The target is a DUF952 domain-containing protein from Paenibacillus, and the binder is an antibody Fv whose starting design finds no reliable placement on it. All structures and binding outcomes here come from computation, not laboratory measurement. Residues are numbered sequentially along each chain.

Target sequence: MTIFHFVGQREWDKARGSKCYEPDSLKSEGFIHCCTRIQISGLARRLCEDQPNILLLEMDEALVKKRVIHEDLYGNNQLFPHIYGELNLDAVIGVYTVESAEGDQVTLTPCIDLL

Starting design: VH: QVQLVQSGAEVKKPGSSVKVSCKASGGTSHVPIFGWVRQAPGQGLEWVGSVNTVLDTANYARKFQGRVTITADKSSNIAYMELTSLRFEDTAVYYCARYLLSPFASIGSRSGSAAGVWGQGTTVTVSS VL: QSALTQPPSASGSPGQSVTISCTGTYNDVGRFNFVSWYQQHAGKVPKLMIFEVSKRKSGVPDRFSGSKSGNTASLTVSGLQAEDEADYYCSSYTDNPGSYVFGGGTKLTVL

Folding the sequences together gives this model.
Amino acid sequence: MTIFHFVGQREWDKARGSKCYEPDSLKSEGFIHCCTRIQISGLARRLCEDQPNILLLEMDEALVKKRVIHEDLYGNNQLFPHIYGELNLDAVIGVYTVESAEGDQVTLTPCIDLL
Amino acid sequence: QVQLVQSGAEVKKPGSSVKVSCKASGGTSHVPIFGWVRQAPGQGLEWVGSVNTVLDTANYARKFQGRVTITADKSSNIAYMELTSLRFEDTAVYYCARYLLSPFASIGSRSGSAAGVWGQGTTVTVSS
Amino acid sequence: QSALTQPPSASGSPGQSVTISCTGTYNDVGRFNFVSWYQQHAGKVPKLMIFEVSKRKSGVPDRFSGSKSGNTASLTVSGLQAEDEADYYCSSYTDNPGSYVFGGGTKLTVL
Repeated sequence: MTIFHFVGQREWDKARGSKCYEPDSLKSEGFIHCCTRIQISGLARRLCEDQPNILLLEMDEALVKKRVIHEDLYGNNQLFPHIYGELNLDAVIGVYTVESAEGDQVTLTPCIDLL
Repeated sequence: QVQLVQSGAEVKKPGSSVKVSCKASGGTSHVPIFGWVRQAPGQGLEWVGSVNTVLDTANYARKFQGRVTITADKSSNIAYMELTSLRFEDTAVYYCARYLLSPFASIGSRSGSAAGVWGQGTTVTVSS
Repeated sequence: QSALTQPPSASGSPGQSVTISCTGTYNDVGRFNFVSWYQQHAGKVPKLMIFEVSKRKSGVPDRFSGSKSGNTASLTVSGLQAEDEADYYCSSYTDNPGSYVFGGGTKLTVL
């Protein structure tokens, strides 16, 4: 199954120089926030309002070494995937620039220089 | 839906301790953050503390530091609040709550901003 | 420790609008969008109405709205109904250390 993670460009640039990706949510909440393909537009719309230069990581769930749990921690009757530990970078199969998000549509541009 | 069910009312003497339990049931998700809030008779809501069940960390209001211990049993999805050296002013209803997480917390934001589900409350009466 | 300041009471007639303020500091209200609002009817448990300043909990009527300006958050109840008579509390999260604070509460009377 394919799962996705939003990350700032500066944060991803730092992670690519390391063995693994450890976002601040691991320290503050204990897991990495992810979403499924159909959940991308709803999250992108909110995040693009708040920040520029957002990337979307595409991951093969079968390649993620830490436990992935699909669960409703937000009380909105949706199951979101969460990674309970650091992300091994070889699970990342795609990186996209989030160009825009309006309504149910999101515009993604592949950022190919990193696989 | 997650429901929170608390242990029954307690009557205690000054100087003793009380341990209140809070069991989450009725959902498939574990409770990542249990909070405790009290309300003395005729008074407002007062935050006591919380426990993060994923990180095994607790935070307490300064007023209760040294007298309160908040723990959770992850396998049973039960949280506990123990308050020691009880005083008359500790007489209150003690609520447990499940704090919400935000799905928008992937970049530079934080979850746990609000107590989304509340237990029925546990009355603790301190009297001689 | 920071306290959130609410007016002790507010009132309005059916159909009118009432706004309840919640004033704190930059670190507990102004800096982040972590203010939430709770309704408590007499003898009942509190109920979450608004979280993250302006987001309504599922099932809360859209006549309840939240906003923030500077270090002051506001709850507005429009189209007042008799059932809105309750105590209302604001709350905020601070991230150093991870702690919460409540306002003193506002008793809303529907005249």

What does VH A105G do to the starting design? The edit removes a methyl group from CDR-H3, where A105 has no established contacts.

Prediction: The mutant ranks about level and still lacks a reliable pose. The start remains the running best.

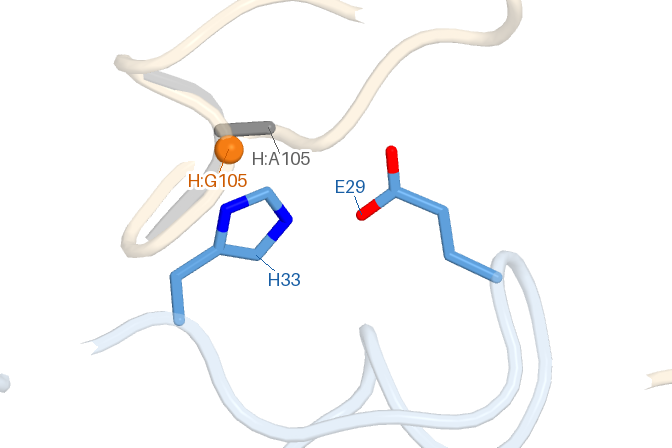
VH A105G near target E29 and H33, with the old side chain gray, the new one orange and target residues blue. These views use one predicted model apiece and draw its polar contacts as dashes; the discussion ignores those that don't recur across predictions.

What about VH V54E+R98S? These CDR-H2 and CDR-H3 residues also have no known partners, and both edits make the binder more negative.

Prediction: The mutant underperforms in silico and is dropped. Its placement stays uncertain, so contacts cannot explain why.

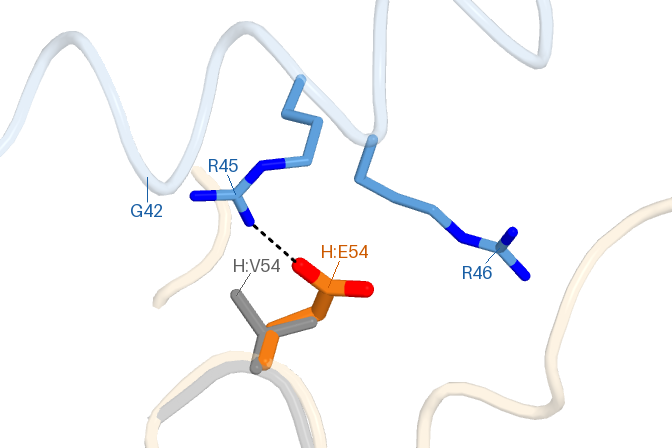
VH V54E near target G42, R45 and R46, with the old binder overlaid on the new pose.

How does VL K55D fare? It reverses a charge in CDR-L2, where K55 has no assigned contact.

Prediction: Binding is predicted to strengthen greatly, making this the running best. A credible pose appears, with VL D55 forming a salt bridge to R46 on a target helix. Lysine probably repelled the arginine that aspartate attracts.

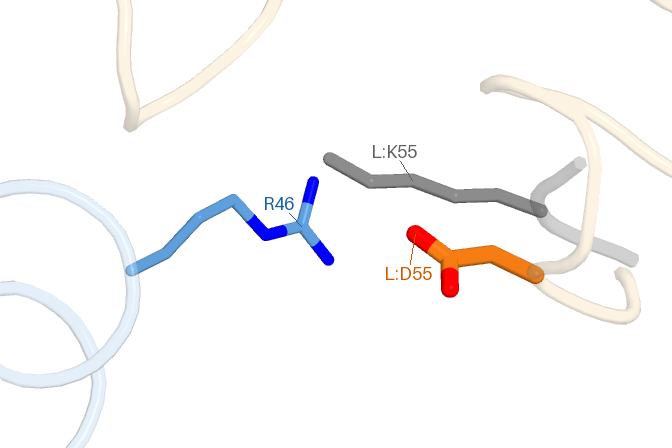
VL K55D beside target R46.

What happens with VH L55I+I107L? In CDR-H2, L55 rests against target S28, E29 and G30. In CDR-H3, I107 lies against target F6, V7, Q51 and I54.

Prediction: The mutant comes out ahead, and both edits are kept. VH I55 retains only target S28, while VH L107 keeps its partners and adds target L47. Leucine may fit this largely hydrophobic patch better, though neither edit is tested alone.

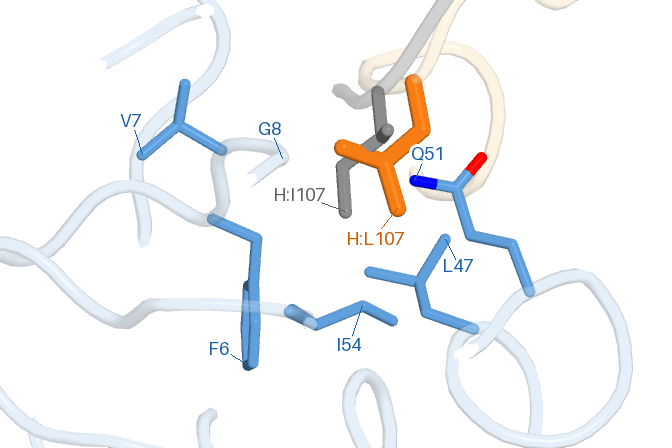
VH I107L among target F6, V7, L47, Q51 and I54.

How does VH H30K+L101I compare? H30, in CDR-H1, hydrogen-bonds to target E71 and Y84 and leans on the latter. L101, in CDR-H3, touches target F31, L73 and Y74, with a backbone-to-backbone hydrogen bond to L73.

Prediction: It outperforms the running best in silico and replaces it. VH K30 has no lasting partner, VH I101 loses target Y74 but keeps the rest, and VH A105 now meets target H33. The contacts do not readily explain the gain, though isoleucine may seat the loop better.

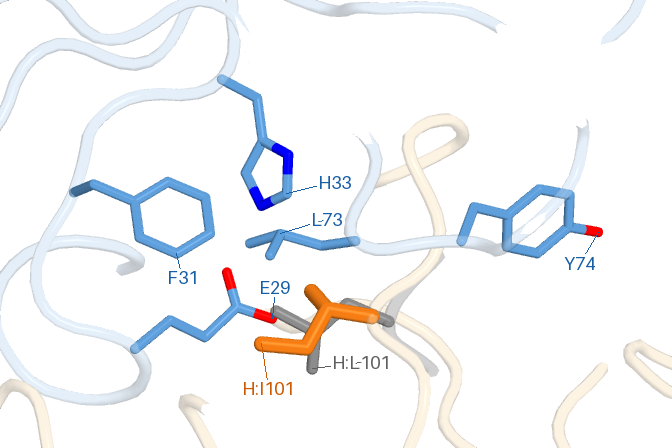
VH L101I near target F31, H33, L73 and Y74.

What follows from VH K30R+I101L? K30 has no stable contact, while I101 holds target F31 and L73.

Prediction: The mutant falls far behind and is discarded. VH R30 gains a salt bridge to target E71 and a hydrogen bond to Y84, and VH L100 reaches target G75. VH L101 regains target Y74, but VL F51 and D55 lose it. Leucine may disturb how that tyrosine sits between the chains, although the edits are not separated.

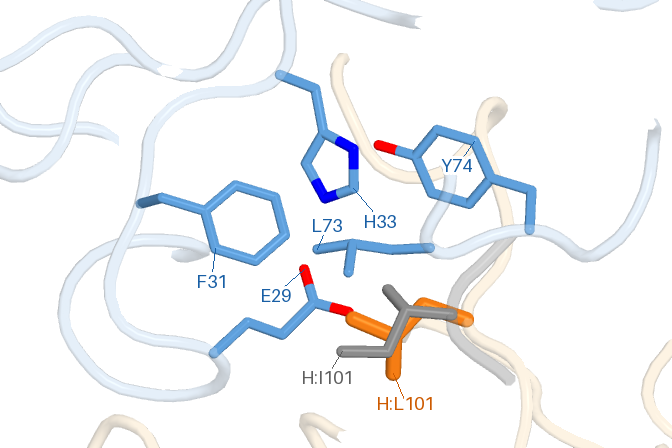
VH I101L near target F31, H33, L73 and Y74.

What does VH L100V+F104E do in CDR-H3? L100 lies against target Y74, and F104 against target L43, R46 and Y74.

Prediction: Modelled binding weakens sharply, the pose becomes unreliable, and neither edit stays. Glutamate could pair with target R46, but probably cannot replace the ring's hydrophobic packing. Valine also shortens the reach toward Y74.

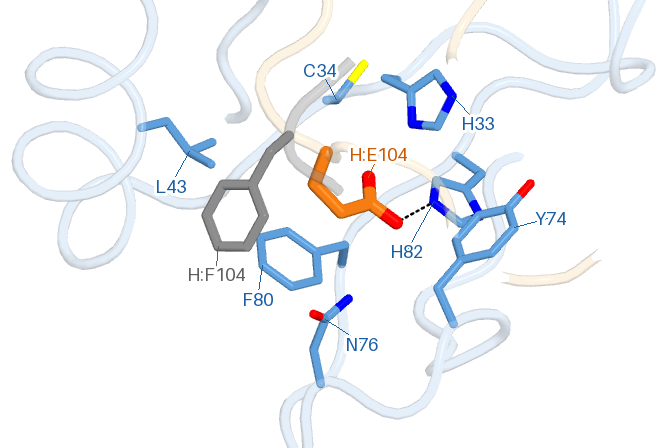
VH F104E near target H33, L43, Y74 and F80.

And VH L100I+S111D? Both sit in CDR-H3, where L100 touches target Y74 and S111 hydrogen-bonds to target E29.

Prediction: This mutant underperforms badly in silico, with no dependable placement, and is set aside. Aspartate probably repels target E29, and isoleucine's branching near the backbone may fit poorly beside Y74.

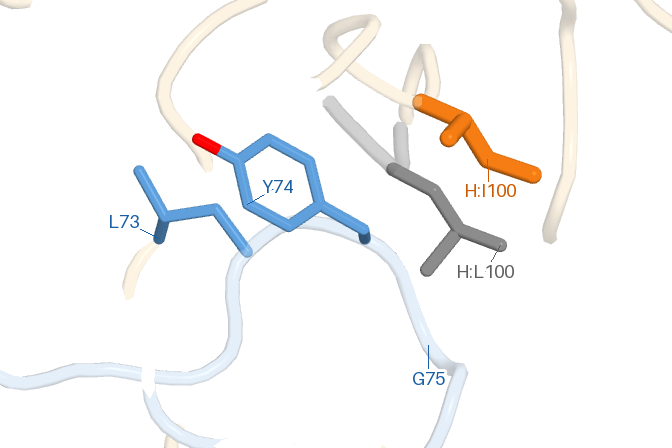
VH L100I near target L73, Y74 and G75.

How does VH V54P+P103L+G108A with VL F51H fare? VH V54 contacts target G30 and Y84, VH P103 contacts target Y74 and F80, and VH G108 grazes target D24. The framework residue VL F51 also rests on target Y74.

Prediction: It lands far behind, loses its defined pose and is dropped. Moving prolines and replacing glycine could reshape the loops, but no single edit can be blamed.

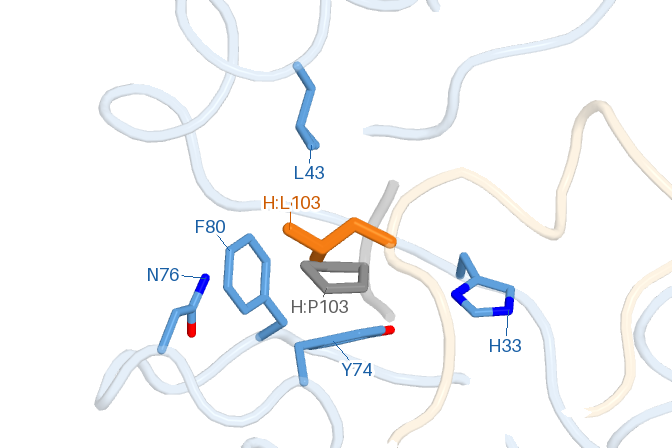
VH P103L near target L43, Y74 and F80.

What about VH I55R+F104L? I55 touches target S28, while F104 spans target L43, R46 and Y74.

Prediction: Binding is predicted to weaken greatly, so the running best stands. No trustworthy pose remains. Arginine adds bulk and charge at a small contact, and leucine lacks the ring that met Y74; either could contribute.

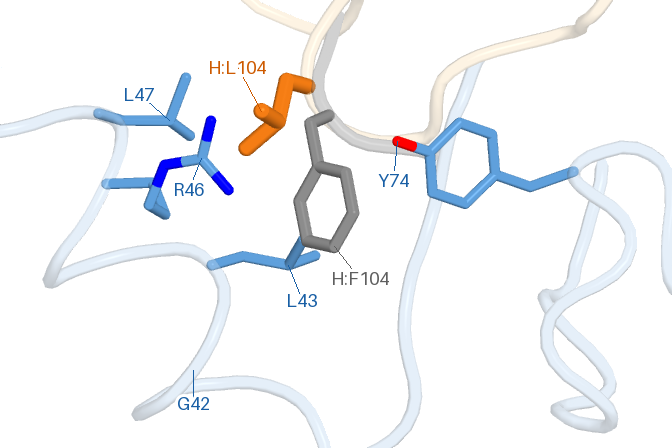
VH F104L near target L43, R46, L47 and Y74.

What comes of VH T28N+K30R+P32V+F104Y? In CDR-H1, T28 and K30 have no persistent partners, and P32 touches target L73. F104 lies against target L43, R46 and Y74.

Prediction: The mutant comes out ahead, and all its edits carry forward. VH N28 brushes target D72, VH V32 and Y104 keep the old contacts, and VH N52 gains a hydrogen bond to the target E29 backbone. VH R30 again pairs with target E71 and hydrogen-bonds to Y84, this time alongside VH I101. That plausibly helps and casts suspicion on VH I101L for the earlier setback, but the credit is shared.

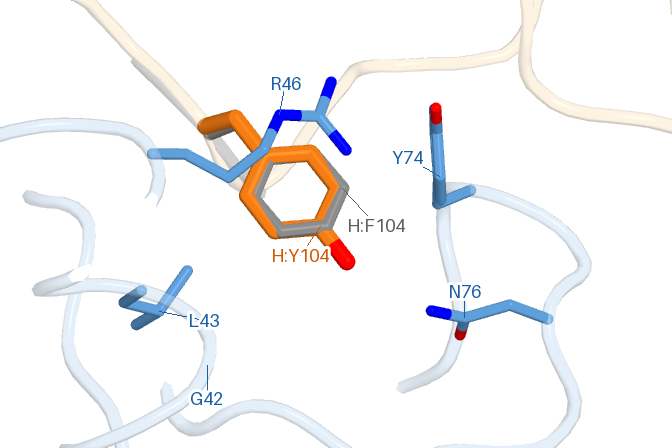
VH F104Y near target L43, R46, Y74 and N76.

What does VH A105G do in this setting? A105 now only skims target H33 and L47.

Prediction: The mutant is roughly tied with the running best, so alanine stays. Glycine lightly touches target S25 and H33, suggesting the methyl group contributes little.

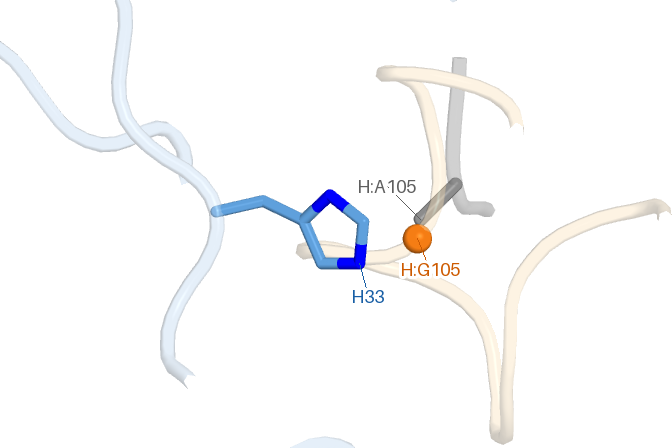
VH A105G beside target H33.

How does VH V54T+Y104L+L107F with VL F51K compare? VH V54 meets target G30 and Y84; VH Y104 meets target L43, R46 and Y74; VH L107 meets target F6, V7, Q51 and I54; and VL F51 meets target Y74.

Prediction: It underperforms in silico and is not kept. VH T54 and VL K51 preserve their contacts, and VL E52 gains a hydrogen bond to target Y74. However, VH L104 trades target Y74 for L47, VH F107 touches only target G8 and Q51, and VL D55 loses its salt bridge to target R46. Phenylalanine may be too bulky for its patch, and the added lysine may disturb the charge pairing.

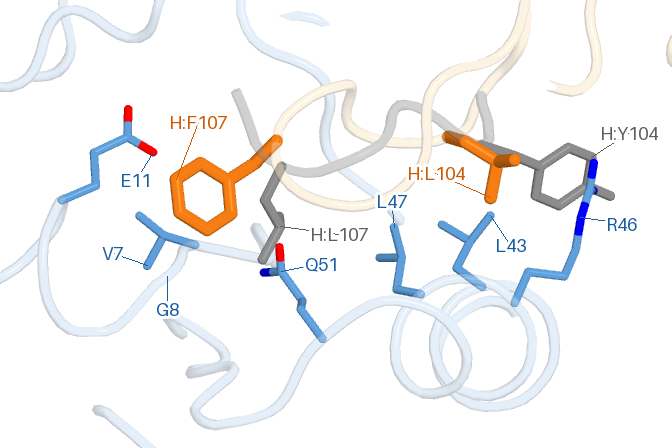
VH L107F and Y104L near target V7, G8, L43, R46, L47 and Q51.

What happens with VH R30S+P103L+Y104Q+L107V? R30 engages target E71 and Y84, and P103 touches target L43, Y74 and F80. Y104 covers target L43, R46 and Y74, while L107 lies on target F6, V7, Q51 and I54.

Prediction: Computed binding weakens greatly, no convincing pose survives, and the mutant is dropped. Giving up a salt bridge, a rigid proline, an aromatic ring and hydrophobic reach together probably removes too much support.

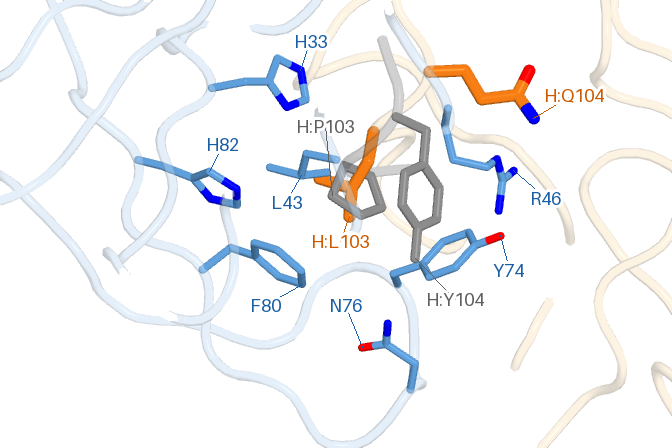
VH P103L and Y104Q near target L43, R46, Y74 and F80, with the mutant overlaid on the earlier design's pose.

The overall best carries VH T28N+H30R+P32V+L55I+L101I+F104Y+I107L and VL K55D. It comes out far ahead of the start in the prediction, with a confidently modelled interface.

Final design: VH: QVQLVQSGAEVKKPGSSVKVSCKASGGNSRVVIFGWVRQAPGQGLEWVGSVNTVIDTANYARKFQGRVTITADKSSNIAYMELTSLRFEDTAVYYCARYLISPYASLGSRSGSAAGVWGQGTTVTVSS VL: QSALTQPPSASGSPGQSVTISCTGTYNDVGRFNFVSWYQQHAGKVPKLMIFEVSDRKSGVPDRFSGSKSGNTASLTVSGLQAEDEADYYCSSYTDNPGSYVFGGGTKLTVL

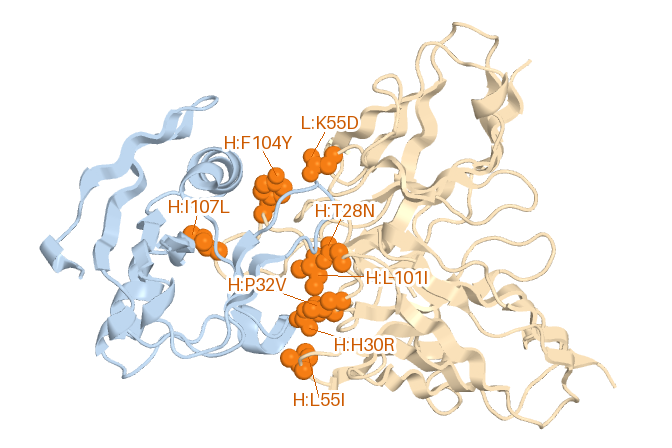
The final complex, with the target pale blue, the binder pale orange and side chains that differ from the start as orange spheres.

What does this target want from a binder? The predictions favor negative charge facing target R46, supplied by VL D55 and E52; VL K55D is the only gain traced to a single edit. They also favor surrounding target Y74 with VH L100, S102, P103, an aromatic residue at VH 104, and VL F51.

Nearby, they favor VH I101 against target F31 and L73, a medium-sized aliphatic residue such as VH L107 against target F6, V7 and I54, and VH V54 against target G30 and Y84. Polar support comes from VH R30 at target E71 and Y84, VH R98 at the target D72 backbone, and neutral VH N52 and S111 at target E29.

The predictions disfavor lysine at VL 55. With less certainty, because the edits come in groups, they argue against acid at VH 111, replacing VH L100, P103 or VL F51, removing the ring at VH 104, and phenylalanine or valine at VH 107.